User: What is the starting design, and how does it sit on its target?

Advisor: The target is a DUF3558 domain-containing protein from Nocardia cyriacigeorgica: MRRLLKHLIVGAMVPALAACSGASIGNSDLTPEPSVATSTTSSIARIDRTVRDLCKPLLEFFENELRLVNVKFGPEDNLNAPYGTFGSCSIVGRESQNGFAQVYEGGGQEASFLESVGFKRMGGYSADVWLLDKRPRRIEVSVRVGDWIGSLRIHAELAYTATGKLDITDKIVDDSVEFMIRITREIQQ

The starting design is a 63-residue minibinder: MKRRVEVELPGGIKIKIEYDVADDDDDDDDDDVIIFRFKLDDGSIVVIAINPKNDSAAVEIYK

Predicted complex (target, then binder):
């Protein structure tokens, strides 16, 4: 007998009305119990993180480095949720999603899959990097930092600066990779 | 234009993805993909590559 209790509700980030539907039953095990306080080992203090710890730096990157105007957090992002081992964040602009990032602890290695679908390995960084370069319309960056994966997709087609449409330059590609390495490293701490 | 894709995983789990694409002219390298990642309740990571030209999907699952 098969239970279809578990359904990952993931907004494919569309303007406003992305609905990921399916059986949303059975994931009501949202017990509110923080029950245990402190580890008794000589533990390294952990940083309590929320999804905001990904989303806020991402929005700042889009505003300050990409110079995009009229961008905001996606409506389906739950910024106050505990981060856990998987998080994602969308940045929406005036007309469409401008960005989407995911940072998560991976148990497997997706490099060969990414390469099989067109990503290319990039050298010269302090982490493993794969790029799907579909400029001028889009790029996607995937980085591996330790056991964690960070990915960022930037959609330029309907992304606007104060002076016109976003132009994804080589500098922007480099800055995006470095941002993703940094945030992926920070989130796992 | 909005596209909708449904991917069924082993065990009957269904993932519905809705995403925007530009119009279908000339950005359409035949091998273009958009990647979506999901974490299942058992901790598995699902990586889905969708070809926006024809909505075909390739899926890998990592435990």
């Amino acid at each position: 007998m098969r239970r279809l209790l578990k359904h990952l509700i993931v907004g494919a980030m569309v303007p406003a009305l992305a609905a990921c539907s399916g059986a949303s039953i059975g994931n009501s095990d949202l017990t509110p119990e923080p029950s245990v306080a402190t580890s008794t080992t000589s533990s390294i203090a952990r940083i309590d993180r929320t999804v905001r710890d990904l989303c806020k730096p991402l929005l700042e990157f889009f505003e300050n480095e990409l110079r995009l105007v009229n961008v905001k957090f996606g409506p389906e992002d739950n910024l106050n949720a505990p981060y856990g081992t998987f998080g994602s964040c969308s940045i929406v602009g005036r007309e469409s999603q401008n960005g989407f990032a995911q940072v998560y602890e991976g148990g497997g290695q997706e490099a060969s899959f990414l390469e099989s679908v067109g990503f290319k390995r990039m050298g010269g960084y302090s982490a493993d990097v794969w790029l799907l370069d579909k400029r001028p319309r889009r790029i996607e960056v995937s980085v591996r930092v330790g056991d964690w994966i960070g990915s960022l997709r930037i959609h330029a087609e309907l992304a606007y600066t104060a002076t016109g449409k976003l132009d994804i330059t080589d500098k922007i590609v480099d800055d995006s990779v470095e941002f993703m390495i940094r945030i992926t490293r920070e989130i796992q701490q | 234009m909005k596209r909708r894709v449904e991917v069924e995983l082993p065990g009957g789990i269904k993932i519905k993805i809705e995403y925007d694409v530009a119009d279908d002219d000339d950005d359409d390298d035949d091998d273009d993909v958009i990647i979506f990642r999901f974490k299942l309740d058992d901790g598995s990571i699902v990586v889905i590559a969708i070809n926006p030209k024809n909505d075909s999907a390739a899926v890998e699952i990592y435990k």

Every structure and effect here comes from prediction, with no binding measured. The binder's third strand makes backbone hydrogen bonds to target strands, and its Arg37 pairs with target Glu110 and Glu140. Its fourth and fifth strands cover target Phe113, on a helix, while an acidic loop meets target Lys134 and Arg138.

User: What do the replacements I34M, I35V and Y62F do?

Advisor: They are predicted to be beneficial and become the running best. Met34 keeps target Arg138 and Arg153 as neighbours, and Phe62 stays against target Gln109 and Glu110. The smaller Val35 adds a backbone hydrogen bond to target Glu140, perhaps by letting the strands draw closer, though no replacement can be credited alone.

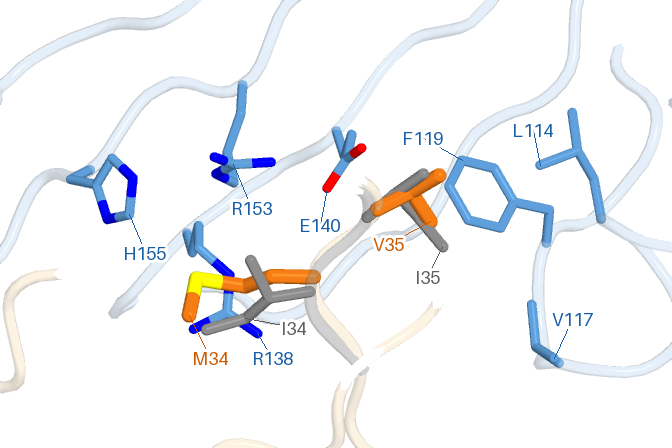
I35V and I34M near target Phe119, Arg138, Glu140 and Arg153, with old side chains gray, new ones orange and target residues blue. Throughout, dashed lines are the polar contacts of just the one model drawn; only those that persist from model to model count as bonds in the text.

User: What about A22V, D32Q and E60I?

Advisor: These are predicted to be strongly deleterious. The binder sits differently, with Val22 leaving target Glu157 for Leu4, although Ile60 still touches target Phe113. Uncharged Gln32 cannot keep the salt bridge to target Arg138, a plausible cost.

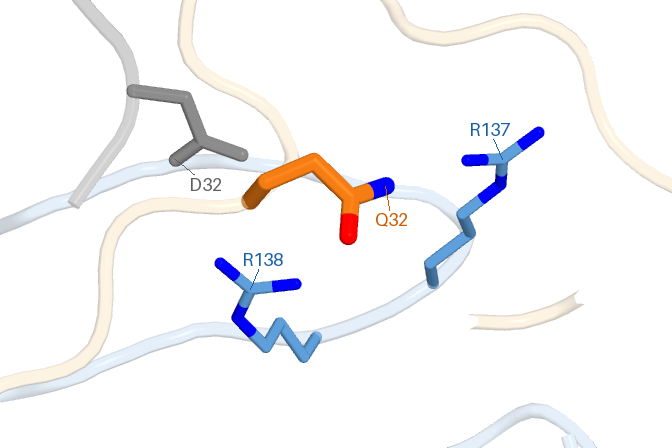
D32Q with target Arg137 and Arg138.

User: And D20L, R37Q and K39R?

Advisor: This step is predicted to be highly deleterious. Leu20 loses aspartate's hydrogen bond to the backbone of target Gln97. Gln37 gives up the salt bridges to target Glu110 and Glu140 and the hydrogen bond to Tyr104. Arg39's new bond to the backbone of target Glu105 apparently cannot compensate.

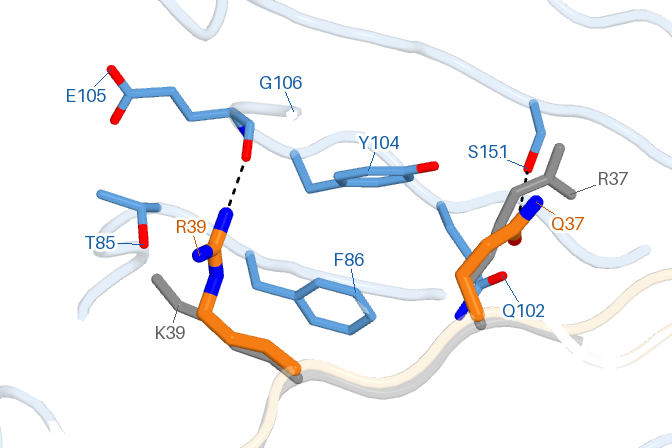
R37Q and K39R with target Thr85, Phe86, Tyr104 and Glu105.

User: How do K14Q, A49T and A58M fare?

Advisor: They are predicted to be deleterious. Gln14 remains peripheral and Met58 stays on target Phe113. Thr49, larger and more polar than alanine, loses target Val117, and binder Ile45 leaves target Phe86, suggesting a poorer hydrophobic fit.

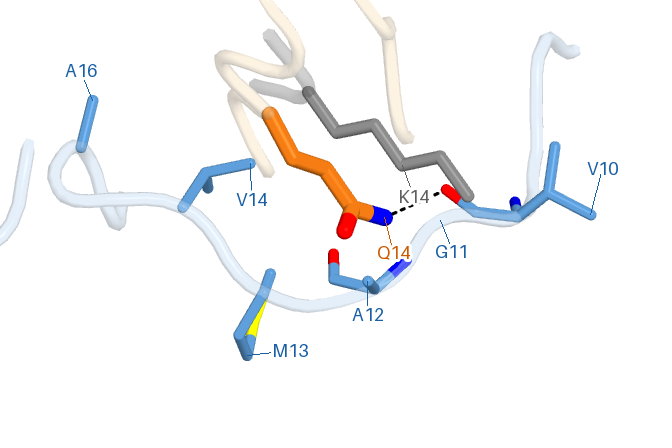
K14Q near target Ala12, Met13 and Val14.

User: What happens with A58K and V59Y?

Advisor: The pair is predicted to be beneficial and is carried forward. Lys58 rests against target Phe113, where its long aliphatic stem could cover the ring, while Tyr59 only grazes it. The contacts hardly explain the gain, since binder Arg37 also loses its salt bridge to target Glu140.

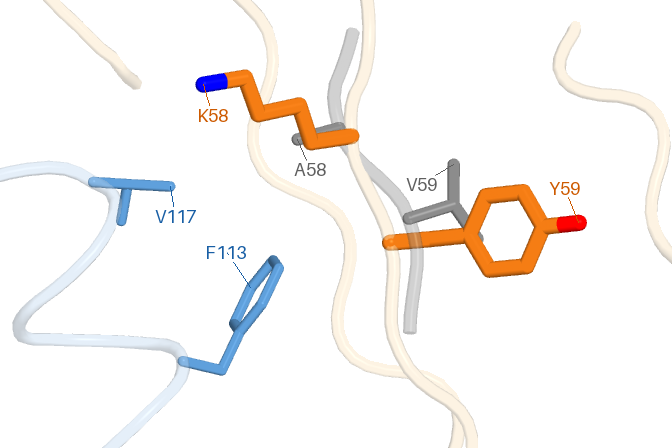
A58K and V59Y beside target Phe113 and Val117.

User: What of K16D, V35L and E60P?

Advisor: Their effect is predicted to be deleterious. Asp16 loses the contact with target Met13, while Leu35 keeps its backbone bonds. Pro60 still touches target Phe113, but proline lacks an amide hydrogen and may disturb its strand. Binder Arg37 also trades target Glu110 for Glu140.

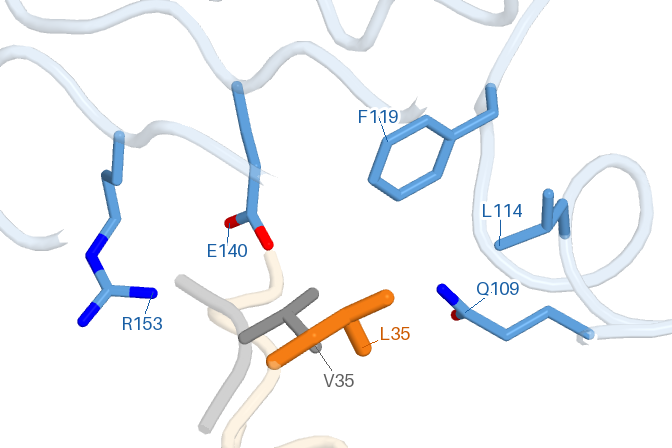
V35L with target Phe119, Glu140 and Arg153.

User: And M34R with K63N?

Advisor: These are predicted to be deleterious. Arg34 puts positive charge beside target Arg138 and loses methionine's contact with Arg153, while binder Val35 loses its backbone bond to target Glu140. Repulsion is a likely cause, as Asn63 only brushes the target.

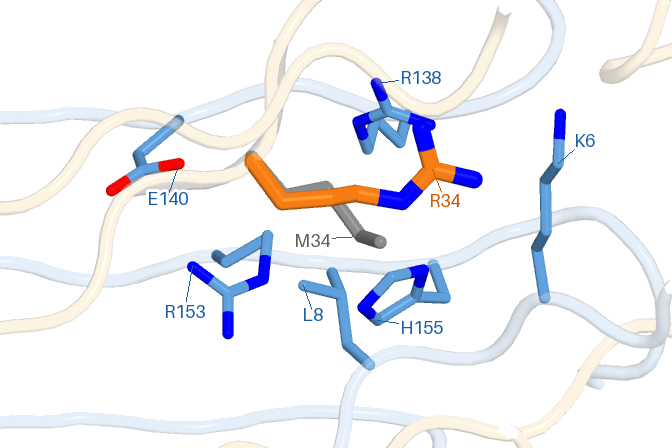
M34R with target Arg138, Glu140 and Arg153.

User: What do I45V, V47F and A49L do?

Advisor: Together they are predicted to be deleterious. The shorter Val45 no longer reaches target Phe86. Phe47 finds no new partners, and Leu49 loses target Val117, as threonine did. Extra bulk may hold this strand away from the helix.

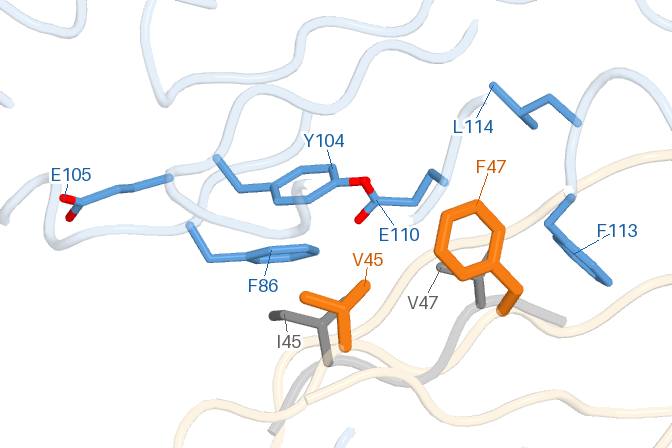
V47F and I45V with target Phe86, Tyr104, Glu110 and Phe113.

User: How about F36L, R37M and F62L?

Advisor: This combination is predicted to be deleterious. Leu36 exchanges target Arg153 for Phe100, and Leu62 loses target Gly108. Met37 preserves the nonpolar contacts but cannot replace arginine's bonds to target Tyr104, Ser142, Ser151 and Glu110, so filling the space seems insufficient.

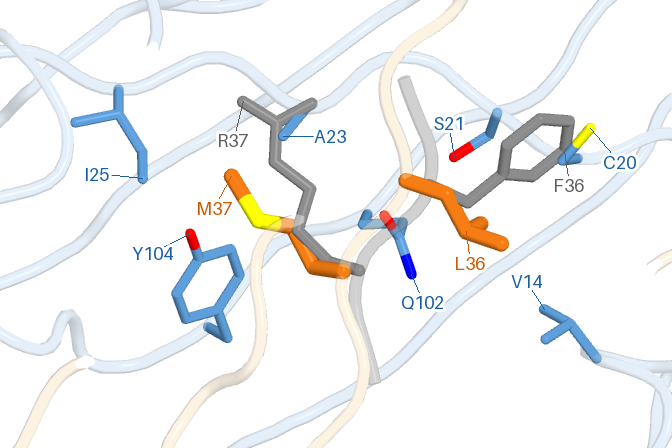
R37M and F36L with target Gln102 and Tyr104.

User: And I15S, A22E and F62Y?

Advisor: They are predicted to be severely deleterious. Tyr62 keeps the same neighbours, but Glu22 brings negative charge near target Glu157. Position 15 has no lasting target contact either way, so serine there might instead weaken the binder's own fold.

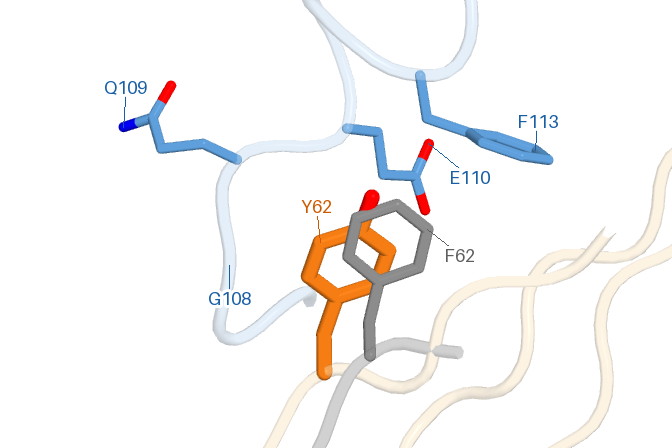
F62Y with target Gly108, Gln109 and Glu110.

User: What follows from I15L, E60W and K63E?

Advisor: The step is predicted to be deleterious, for reasons the contacts leave unclear. Trp60 meets target Phe113 just as glutamate does, and positions 15 and 63 stay off the interface.

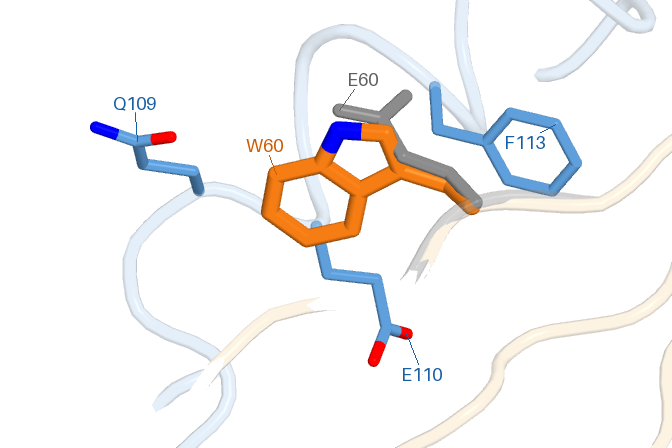
E60W with target Gln109, Glu110 and Phe113.

User: What about G11S and E18K?

Advisor: These are predicted to be neutral, so the running best stands. Lys18 removes a negative charge near target Glu76, but neither it nor Ser11 finds a steady partner.

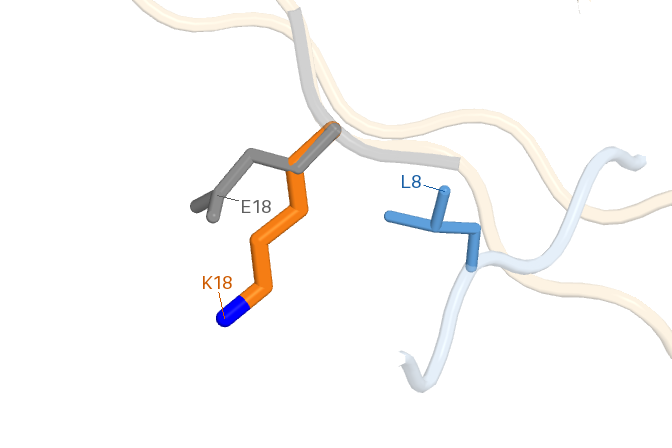
E18K with target Leu8.

User: And V21L, D25F and D27T?

Advisor: This set is predicted to be beneficial and becomes the running best. Leu21 lightly meets target Leu158. Phe25 lies against target Arg137, and the acid near target Glu157 is gone. Both replaced aspartates give up salt bridges to Arg137, which Thr27 only skims, but binder Asp26 gains a backbone bond there. An aromatic ring may suit this spot between opposite charges.

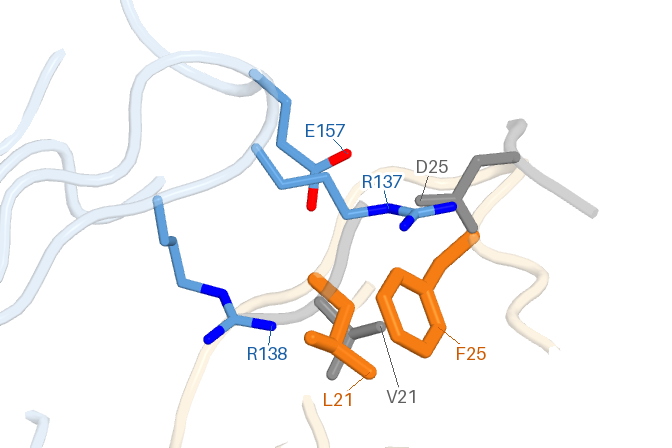
D25F and V21L with target Arg137, Arg138 and Glu157.

User: How do F25N, V35H and F36T fare?

Advisor: They are predicted to be strongly deleterious. Asn25 loses target Arg137, Thr36 loses target Arg153, and binder Asp20 detaches from target Ser96 and Gln97. His35 adds a hydrogen bond to target Glu140, apparently too little to offset the loss of both phenylalanines.

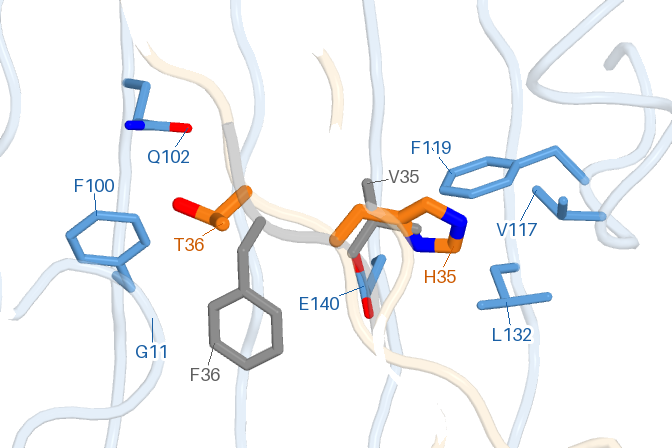
V35H and F36T with target Phe100, Gln102, Phe119 and Glu140.

User: What do R4P, F38Y and V47I do?

Advisor: Their combined effect is predicted to be deleterious. Tyr38 moves from target Ala12 and Met13 to Ile9, while Ile47 keeps valine's partners. Pro4 makes no steady target contact but could disrupt the binder's first strand.

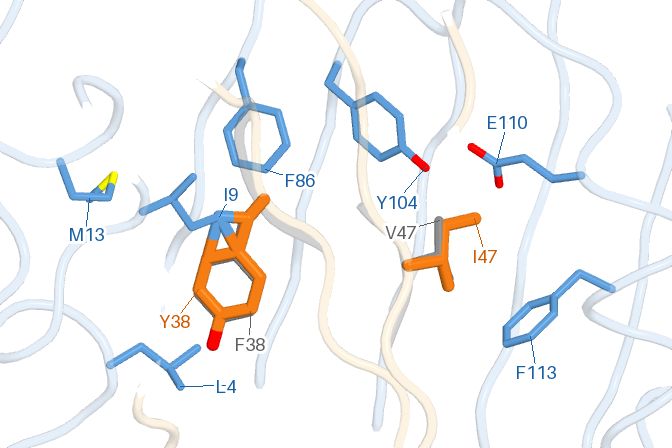
F38Y and V47I with target Ile9, Met13, Glu110 and Phe113.

User: And D31E, M34S and F62Y?

Advisor: These are predicted to be deleterious. The binder adopts another orientation, with Glu31 still marginal and Tyr62 still beside target Gln109 and Glu110. Ser34 hydrogen-bonds to target Glu140 but abandons Arg138, Arg153 and His155, probably being too short to span them.

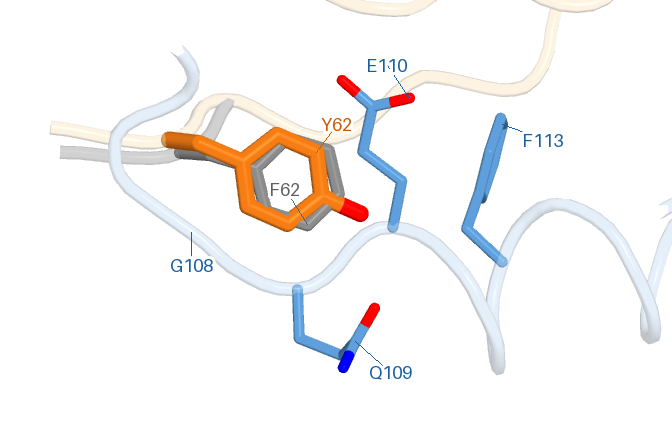
F62Y with target Gly108, Gln109 and Glu110.

User: Which design comes out best overall?

Advisor: The one carrying I34M, I35V, Y62F, A58K, V59Y, V21L, D25F and D27T. It is predicted to be far better than the start, with a confidently modelled interface: MKRRVEVELPGGIKIKIEYDLADDFDTDDDDDVMVFRFKLDDGSIVVIAINPKNDSAKYEIFK

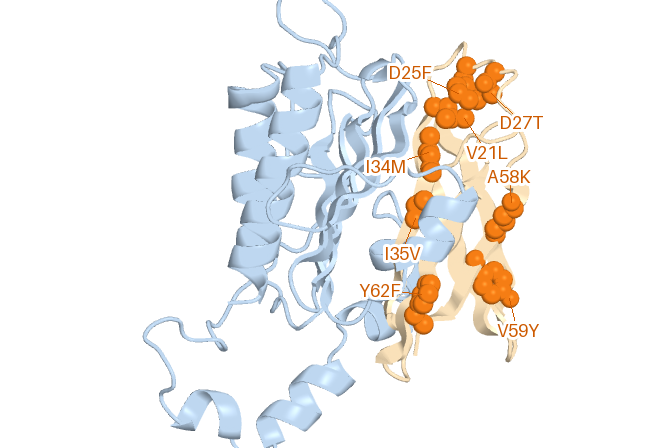
The final complex, with the target pale blue, the binder pale orange and side chains that differ from the start as orange spheres.

User: What does this target want from a binder?

Advisor: The predictions favor a central strand bonded through its backbone to target Gln102, Glu140 and Arg153. Along it, they favor long, uncharged Met34 against target arginines, compact Val35 by target Phe119, aromatic Phe36 and Phe38, and Arg37 reaching target Glu110, Tyr104 and nearby serines.

On the binder's neighbouring strands, Ile45 suits target Phe86 and Tyr104, while modest Val47 and Ala49 join Lys58 around target Phe113, with Phe62 alongside. Toward the edge, binder Asp20 bonds to target Gln97, Phe25 covers target Arg137, and Asp29 and Asp32 pair with target Lys134 and Arg138.

The predictions disfavor positive charge at binder position 34, added acid near target Glu157, uncharged residues at 37, extra bulk at 47 or 49, and proline within strands. Because every step combines replacements, each of these preferences is an inference.